The binder covered a mostly helical surface of a DUF507 domain-containing protein from Clostridiaceae, where tyrosines and aliphatic side chains lay among charged residues. The complexes were modeled, so every structure and binding outcome here is a prediction, not a measurement.

Target sequence: MDVESNSILINKDILEKVKTDVNKIKILSNEEEIKVIADEILLILEKRDLTTGKKIVEMTILDRIKQKMKDTTDKDLNVKLYILYRKLEDKKISEDEALRLFEIYVNSEYTEGYI

Starting minibinder, 79 residues: SMSVLEKVRAFIDVSLEEQERLWREFLRENGLEGLTEDDLDNVTIFVLANDNVETMTSPIARIARAFGRFLARKLGLPQ

Folding the sequences together gives this model.
């Protein structure tokens, strides 16, 4: 599951808000040139969605595990995440179960100053 | 220079298919054909769990360092 090199990650709620606001501009404007521009923006946003599905707006659980491994300094967490990654890649657990375990493991992360 | 841990982190970033291909190639080049995919996991976990792989004397540490040098060559990383 690869993210294309020219891709960005964006929050899904933000993307939907942008689409909604562009639609509002289209409906509220009396100027045809503004309506054409709004339609072009909507096509660009929809083309990205159709081409990549959810890849651009959401990281896969596999990608989230790999990214957290890079970011954490907690060695016990790192080992748990690697084992989780391998179980997921070997298809020994589902994505839903991997997400559930990922959240449990990350919530247990050791940091300085934890109370 | 790049630590063994940093080289292994770069290695984990590629696809699992490529990780397995690189591991098999490493084993061939080094006469380690008796080792398996489970040993890749064991070496990787060892590197993730330890701070001082560069100076440890155990057989697994020596394999991890050799694998790190192999990875640096194949992935274009600093030795």
């Amino acid at each position: 599951m690869d993210v294309e090199s020219n891709s960005i990650l964006i929050n899904k709620d933000i993307l939907e808000k942008v689409k909604t606001d562009v639609n509002k501009i289209k409906i509220l404007s009396n100027e045809e040139e503004i309506k054409v521009i709004a339609d072009e923006i909507l096509l660009i946003l929809e083309k990205r969605d159709l081409t990549t599905g959810k890849k651009i707006v959401e990281m896969t659980i596999l990608d989230r595990i790999k990214q957290k491994m890079k970011d954490t300094t907690d060695k016990d967490l790192n080992v748990k995440l690697y084992i989780l990654y391998r179980k997921l890649e070997d298809k020994k657990i589902s994505e839903d179960e991997a997400l559930r375990l990922f959240e449990i493991y990350v919530n247990s992360e050791y940091t300085e100053g934890y109370i | 220079s790049m630590s063994v841990l940093e080289k292994v982190r770069a290695f984990i970033d590629v696809s699992l298919e490529e990780q397995e291909r690189l591991w098999r190639e490493f084993l061939r080049e080094n006469g380690l054909e008796g080792l398996t995919e489970d040993d890749l996991d064991n070496v990787t976990i060892f590197v993730l769990a330890n701070d001082n792989v560069e100076t440890m004397t155990s057989p697994i540490a020596r394999i991890a360092r050799a694998f790190g040098r192999f990875l640096a060559r194949k992935l274009g990383l600093p030795q």

The contacts involved binder residues between positions 9 and 51 and target residues between 66 and 90. Each trial modified the best design so far, initially the starting sequence, and was compared with it.

Trial 1 combined Asp13→Asn, in the binder's first helix, with Asp41→Tyr, in its third. Asp13 had formed a salt bridge with target Lys70, while Asp41 had hydrogen-bonded to Tyr82 and paired with Arg86. The pair amounted to a large downgrade in predicted binding. No reliable complex emerged, plausibly because both carboxylates facing basic residues were gone.

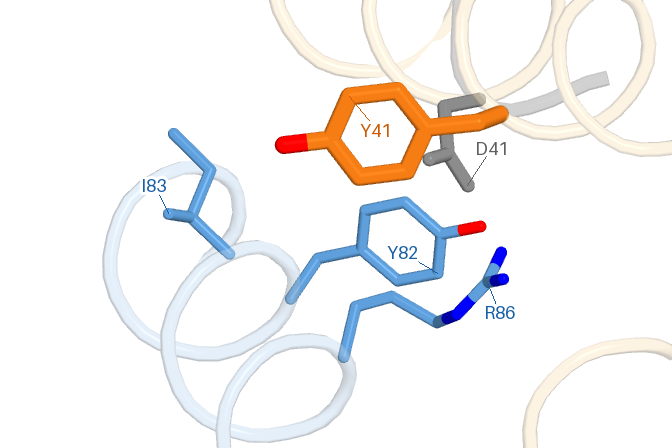
Asp41→Tyr near target Tyr82, Ile83 and Arg86, with the old side chain gray, the new one orange and target residues blue. In every panel, a dashed line is a polar contact in that particular model; some don't hold up in repeat predictions, and the text doesn't count them.

Trial 2 introduced Leu16→Met and Thr44→Trp. Leu16, in the second helix, had rested against target Arg86 and Glu89, and Thr44 against Tyr82. The mutations were expected to weaken the complex. Met16 additionally reached Tyr85 and Trp44 kept the Tyr82 contact, but binder Ile12 left Tyr82 for Lys66 and Met69. The bulky indole may have crowded the tyrosine's surroundings.

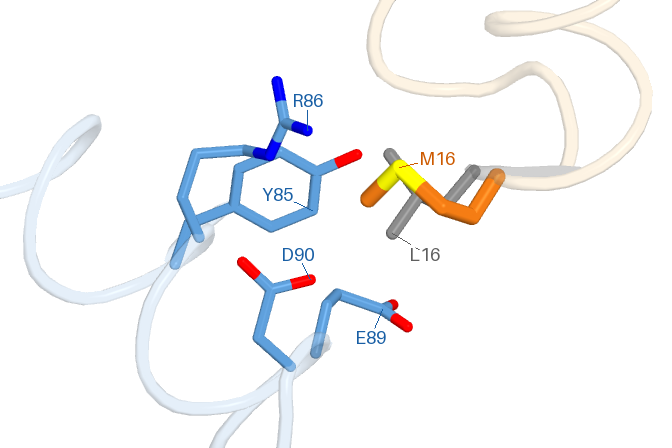
Leu16→Met near target Tyr85, Arg86, Glu89 and Asp90.

Trial 3 made Asp13→Glu, at the salt bridge to target Lys70, and Gln19→Glu, at a second-helix residue that had hydrogen-bonded to Tyr85. Predicted affinity was far lower, and the binder's placement was uncertain. Position 13 kept its charge, so repulsion between Glu19 and target Glu89 seemed the likelier cause.

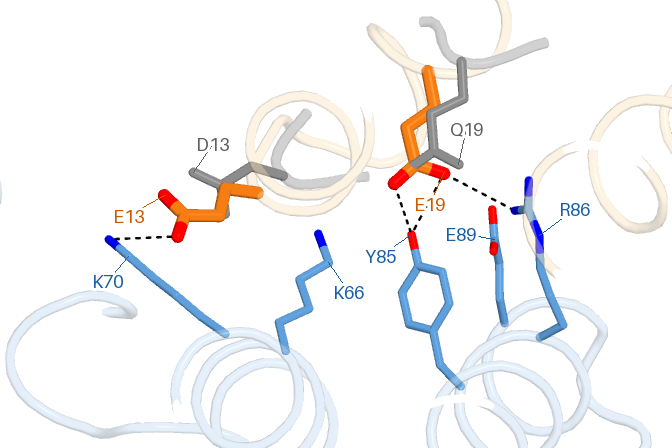
Gln19→Glu and Asp13→Glu with target Lys66, Lys70, Tyr85, Arg86 and Glu89.

Trial 4 paired Val14→Leu with Gln19→Arg. Val14, in a loop, had made a backbone hydrogen bond to target Lys66, and Gln19 had bonded to Tyr85. This variant was computed to bind more strongly. Leu14 had no persistent target contact, whereas Arg19 formed a salt bridge with Glu89, and binder Ile45 gained contact with Ile83. The new ion pair probably outweighed the nearby positive charge of Arg86, although it was not tested alone. Both mutations were carried forward.

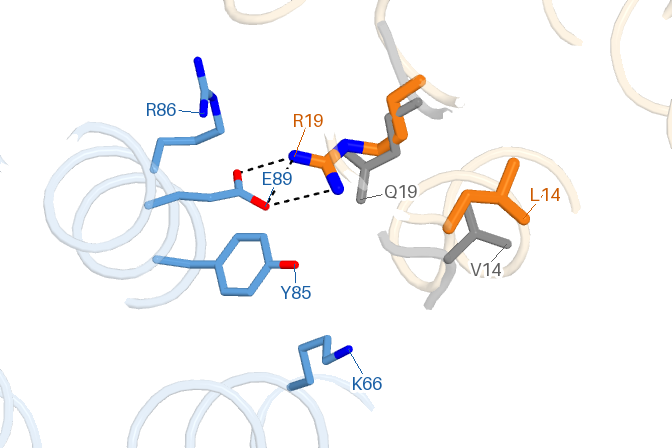
Gln19→Arg and Val14→Leu with target Lys66, Tyr85, Arg86 and Glu89.

Trial 5 tested Ile12→Val and Asp41→Gly. Both original residues had packed against target Tyr82, and Asp41 had also supplied its hydrogen bond and salt bridge. The combination was a heavy loser in predicted binding, with no dependable docking arrangement. Trimming both side chains probably removed support around Tyr82, and glycine may also have loosened the third helix.

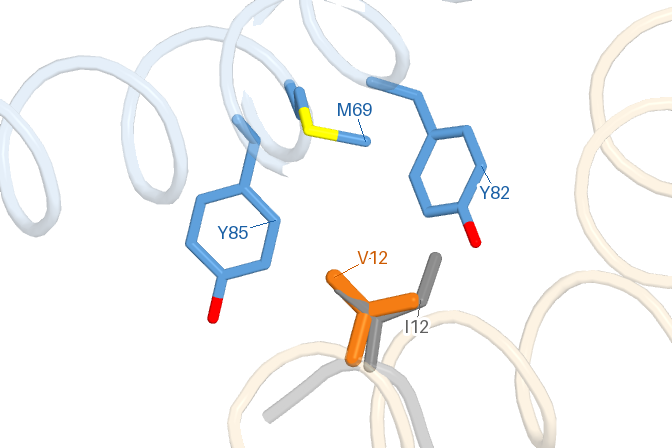
Ile12→Val near target Met69, Tyr82 and Tyr85.

Trial 6 combined Asp13→Leu, at the partner of target Lys70, with Thr44→Asn, at a contact with Tyr82. Placed in the best design so far, they shifted predicted binding unfavorably. Leu13 lay against Lys66 and Lys70, Asn44 hydrogen-bonded to Tyr82, and binder Arg9 gained hydrogen bonds, while Ile45 lost Val79. The additions apparently did not repay the lost salt bridge and packing.

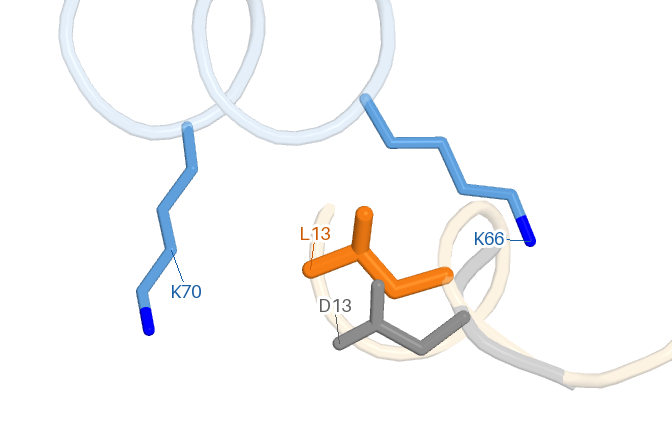
Asp13→Leu near target Lys66 and Lys70.

Trial 7 reversed two charges with Asp13→Lys and Arg19→Asp, whose original residues had paired with target Lys70 and Glu89, respectively. This was a severe downgrade in modeled binding, and no well-defined complex was obtained. Each replacement would have faced a charge of its own sign, probably turning attraction into repulsion.

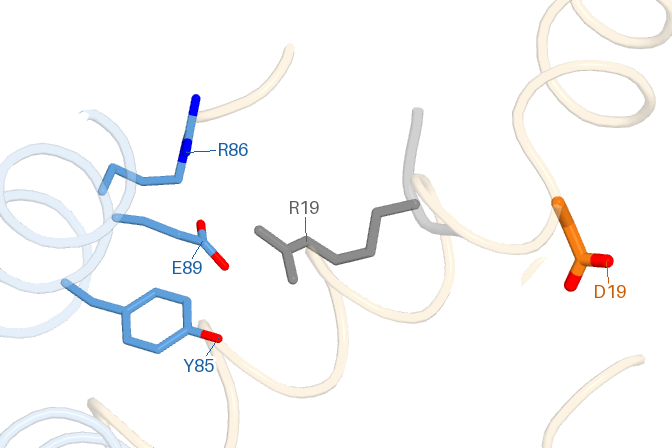
Arg19→Asp near target Tyr85, Arg86 and Glu89, with the variant superimposed on the earlier design's pose.

Trial 8 joined Asp13→Glu to Leu16→Pro. Asp13 had paired with target Lys70, and Leu16 by then only grazed Arg86 and Glu89. The complex was expected to remain about as strong. Glu13 preserved the salt bridge and Pro16 packed against Glu89. The apparent tolerance of glutamate at position 13 pointed further to Glu19 as the problem in trial 3. Neither mutation was retained.

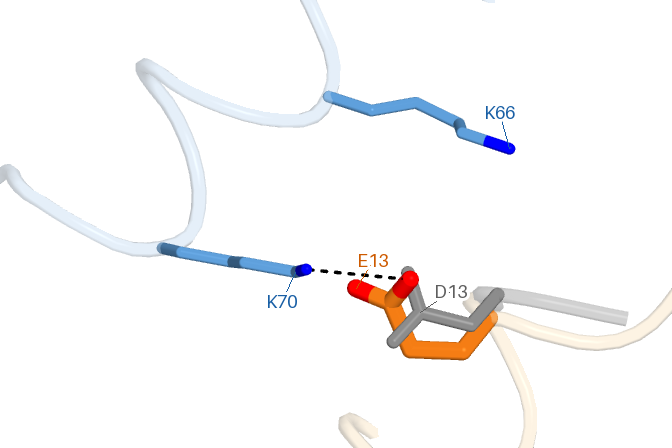
Asp13→Glu near target Lys66 and Lys70.

Trial 9 introduced Leu16→Tyr, at the marginal contact with target Arg86 and Glu89, and Asp41→Glu, at the link to Tyr82 and Arg86. Computed affinity fell sharply. Glu41 kept both polar interactions and Tyr16 only brushed Glu89, while binder Ile45 lost Ile83. These modest changes did not explain the size of the drop.

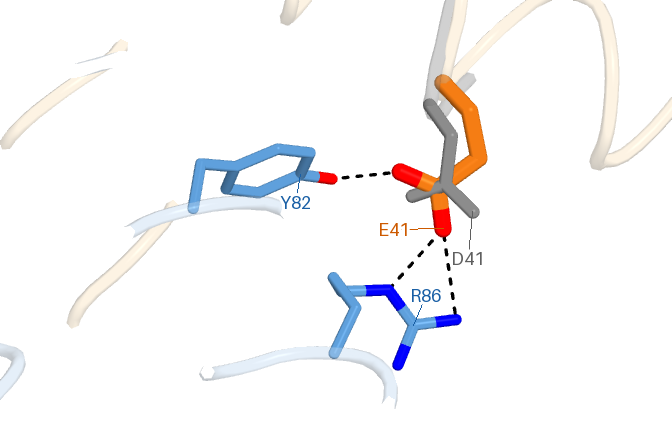
Asp41→Glu near target Tyr82 and Arg86.

Trial 10 made Leu16→Phe and Ala49→Gly. Leu16 had lightly touched target Arg86 and Glu89, and Ala49, in the third helix, had skimmed Lys75 and Val79. The variant was predicted to bind less strongly. Phe16 packed against Glu89, and Gly49 remained peripheral. An aromatic ring may have suited the charged patch poorly, or glycine may have destabilized the helix.

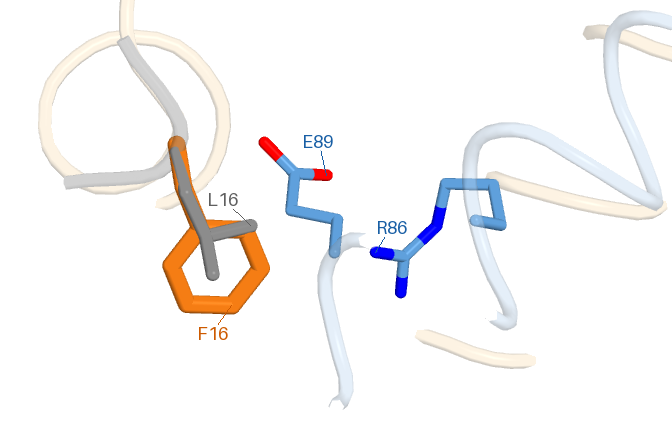
Leu16→Phe near target Arg86 and Glu89.

Trial 11 paired Arg19→Ala with Leu48→Ile. Arg19 had bridged to target Glu89, and Leu48, in the third helix, had rested on Tyr82. The pair lost by a wide margin in predicted binding. Ile48 added contacts with Asn78 and Val79, but Ala19 made no lasting contact and binder Asp51 stopped packing against Lys75. Loss of the Glu89 salt bridge was a likely contributor.

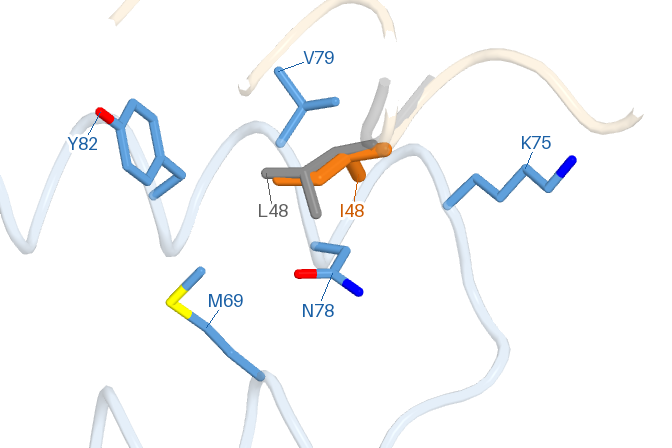
Leu48→Ile near target Met69, Lys75, Asn78, Val79 and Tyr82.

Trial 12 tested Arg9→Ile and Arg19→Ile. Arg9, in the first helix, had sat loosely by target Met69, Lys70, Thr72 and Asn78, while Arg19 had paired with Glu89. The mutations moved modeled binding in an unfavorable direction. Ile9 packed against Met69 and Lys70, but Ile19 merely grazed Tyr85, and Ile45 lost Ile83. Extra nonpolar contact again seemed a poor substitute for the ion pair.

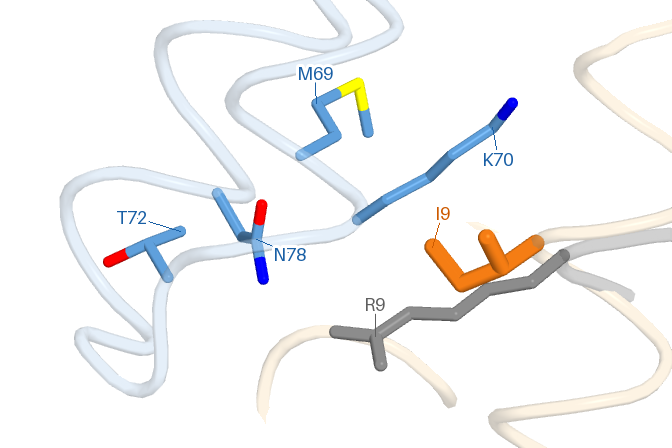
Arg9→Ile near target Met69, Lys70, Thr72 and Asn78.

Trial 13 altered two residues that had packed against target Tyr82, through Ile12→Leu and Leu48→Tyr. The result was a downgrade in predicted binding. Both replacements still touched Tyr82, and Tyr48 also reached Met69 and Asn78. The contacts offered no clear explanation, though the new shapes may have fitted less well.

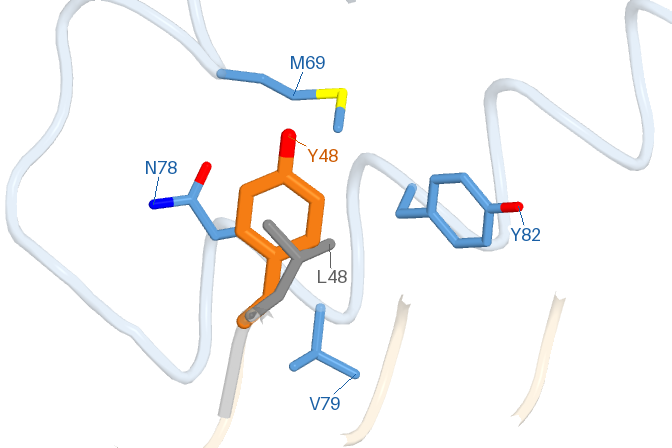
Leu48→Tyr near target Met69, Asn78, Val79 and Tyr82.

Trial 14 combined Asp41→Leu with Ile45→Met. Asp41 had bonded to target Tyr82 and Arg86, and Ile45, one helical turn away, had packed against Val79, Tyr82 and Ile83. The complex was expected to be much weaker, and its geometry could not be assigned reliably. Leucine could supply neither polar interaction, and flexible methionine may have filled the hydrophobic patch less snugly.

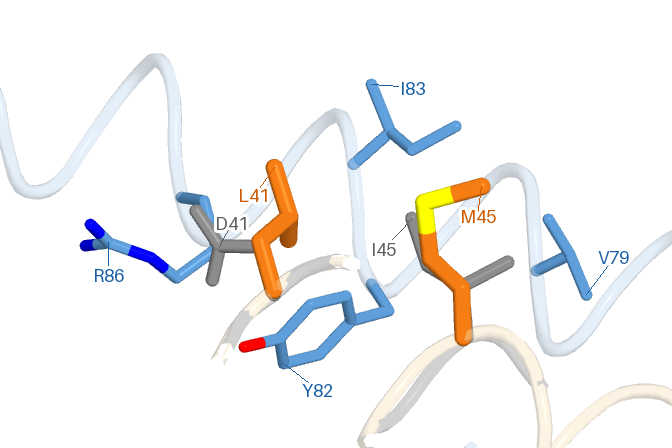
Ile45→Met and Asp41→Leu with target Val79, Tyr82, Ile83 and Arg86, the variant superimposed on the earlier design's pose.

Trial 15 introduced Arg9→Gln and Ala49→Val at two fringe positions, the former near target Met69, Lys70, Thr72 and Asn78, the latter near Lys75 and Val79. Predicted affinity was lower. Gln9 only brushed Met69, Val49 packed against Val79, and Arg19 gained a hydrogen bond to Tyr85, while Asp51 lost its packing against Lys75. The β-branched valine may have disturbed the end of the helix.

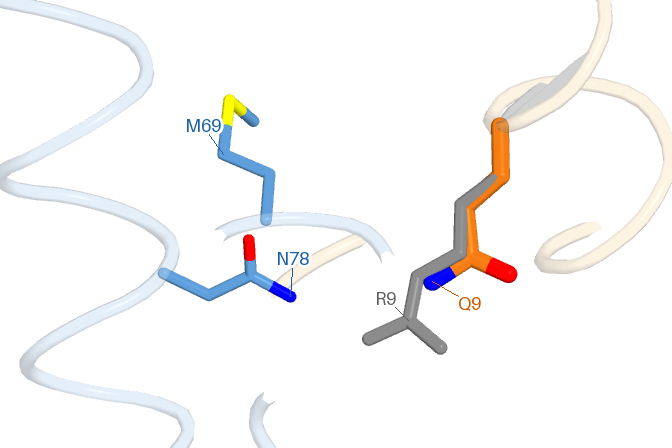
Arg9→Gln near target Met69 and Asn78, with the old binder superimposed on the new pose.

Trial 16 made Leu16→Lys and Thr44→Val. Leu16 had made slight contact with target Arg86 and Glu89, and Thr44 had packed against Tyr82. The variant was computed to bind more tightly than the best design so far. Lys16 lay along Glu89 and formed a salt bridge with Asp90, despite the proximity of Arg86. Val44 stayed on Tyr82, and Asp41 gained packing against Arg86. Lysine probably complemented the acidic patch, while valine offered the ring a nonpolar surface of threonine's size. Their contributions were not separated, and both were carried forward.

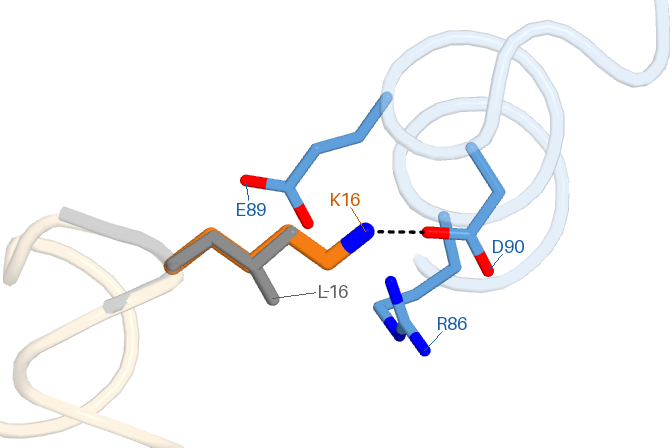
Leu16→Lys near target Arg86, Glu89 and Asp90.

Trial 17 paired Ile12→Asp with Leu48→Tyr, again at residues that had packed against target Tyr82. The combination was a pronounced loser in modeled binding. Tyr48 made the same contacts as in trial 13, but Asp12 scarcely reached Tyr82 or Tyr85, and Asp41 lost its packing against Arg86. The larger drop suggested that position 12 needed a hydrophobic residue, although the parent design also differed.

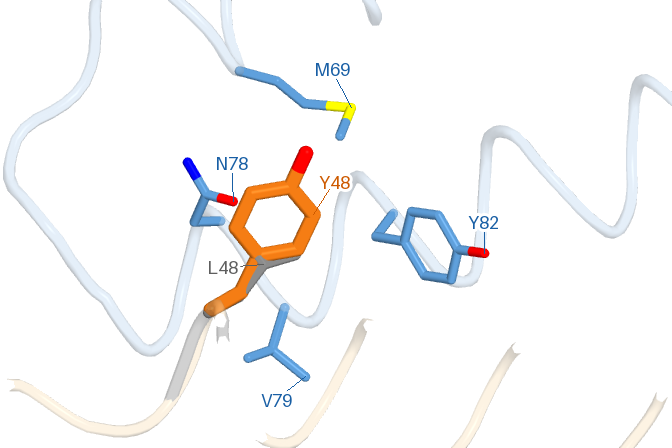
Leu48→Tyr with target Met69, Asn78, Val79 and Tyr82.

Trial 18 tested Arg9→Ala, at a loose contact with target Met69, Thr72 and Asn78, and Arg19→Ile, at the salt bridge to Glu89. Together they shifted predicted binding steeply downward. Ala9 had no stable contact and Ile19 only skimmed Tyr85, though binder Glu37 gained a salt bridge with Arg86. Unlike Ile9 in trial 12, alanine added no packing, which may have left the loss of Arg19 less well compensated.

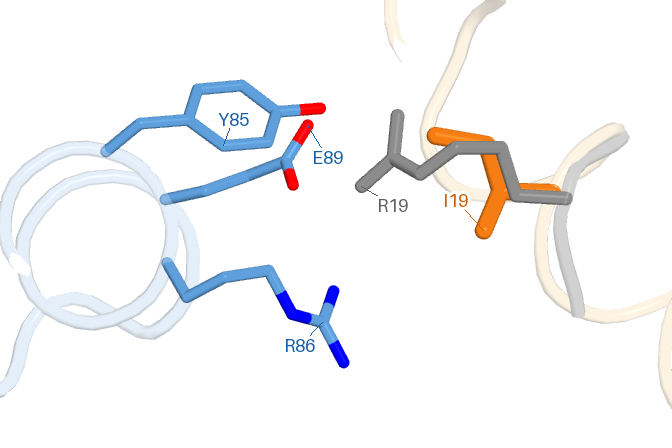
Arg19→Ile near target Tyr85, Arg86 and Glu89.

Trial 19 combined Leu14→Tyr with Lys16→Phe. Leu14 had grazed target Lys66, and Lys16 had packed against Glu89 and paired with Asp90. The change was a downgrade in expected binding. Tyr14 lightly touched Tyr85, and Phe16 rested on Arg86 and Glu89. Loss of the Asp90 salt bridge was the likeliest reason.

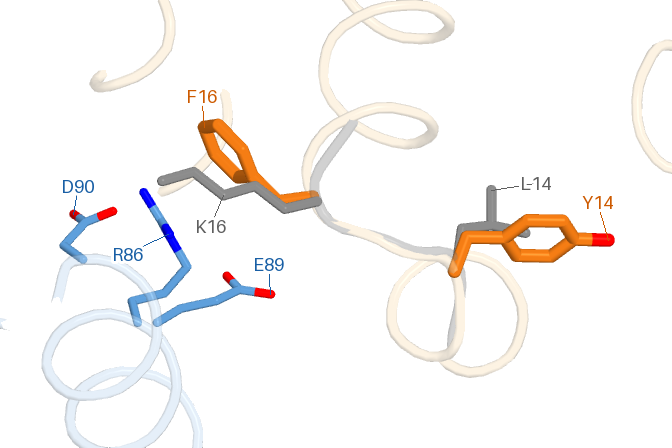
Lys16→Phe and Leu14→Tyr with target Arg86, Glu89 and Asp90.

The best design overall was that of trial 16, carrying Val14→Leu, Leu16→Lys, Gln19→Arg and Thr44→Val. Its interface was modeled with confidence, and it was predicted to bind far better than the starting design.

Final sequence: SMSVLEKVRAFIDLSKEERERLWREFLRENGLEGLTEDDLDNVVIFVLANDNVETMTSPIARIARAFGRFLARKLGLPQ

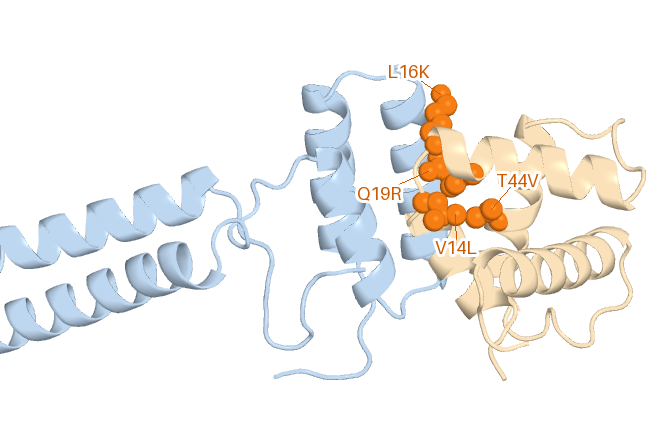
The whole final complex, with the target pale blue, the binder pale orange and side chains that differ from the start as orange spheres.

The predictions favored a compact aliphatic cluster around target Tyr82, formed by binder Ile12, Val44, Ile45 and Leu48, with Ile45 also covering Val79 and Ile83. Around it they favored complementary charges: Asp or Glu at position 13 for Lys70, Lys16 for Asp90, Arg19 for Glu89, and Asp41 for Arg86 and the Tyr82 hydroxyl. Asp51 paired with Lys75 but was never varied. Every variant that replaced Asp41, even with glutamate, was predicted to bind far worse. Because mutations were always paired, individual preferences remained inferences. The predictions argued against removing the charge at position 13, acidic or nonpolar residues at 19, aromatics at 16, 44 or 48, and a charge at 12, and they did not favor trading a salt bridge for extra packing.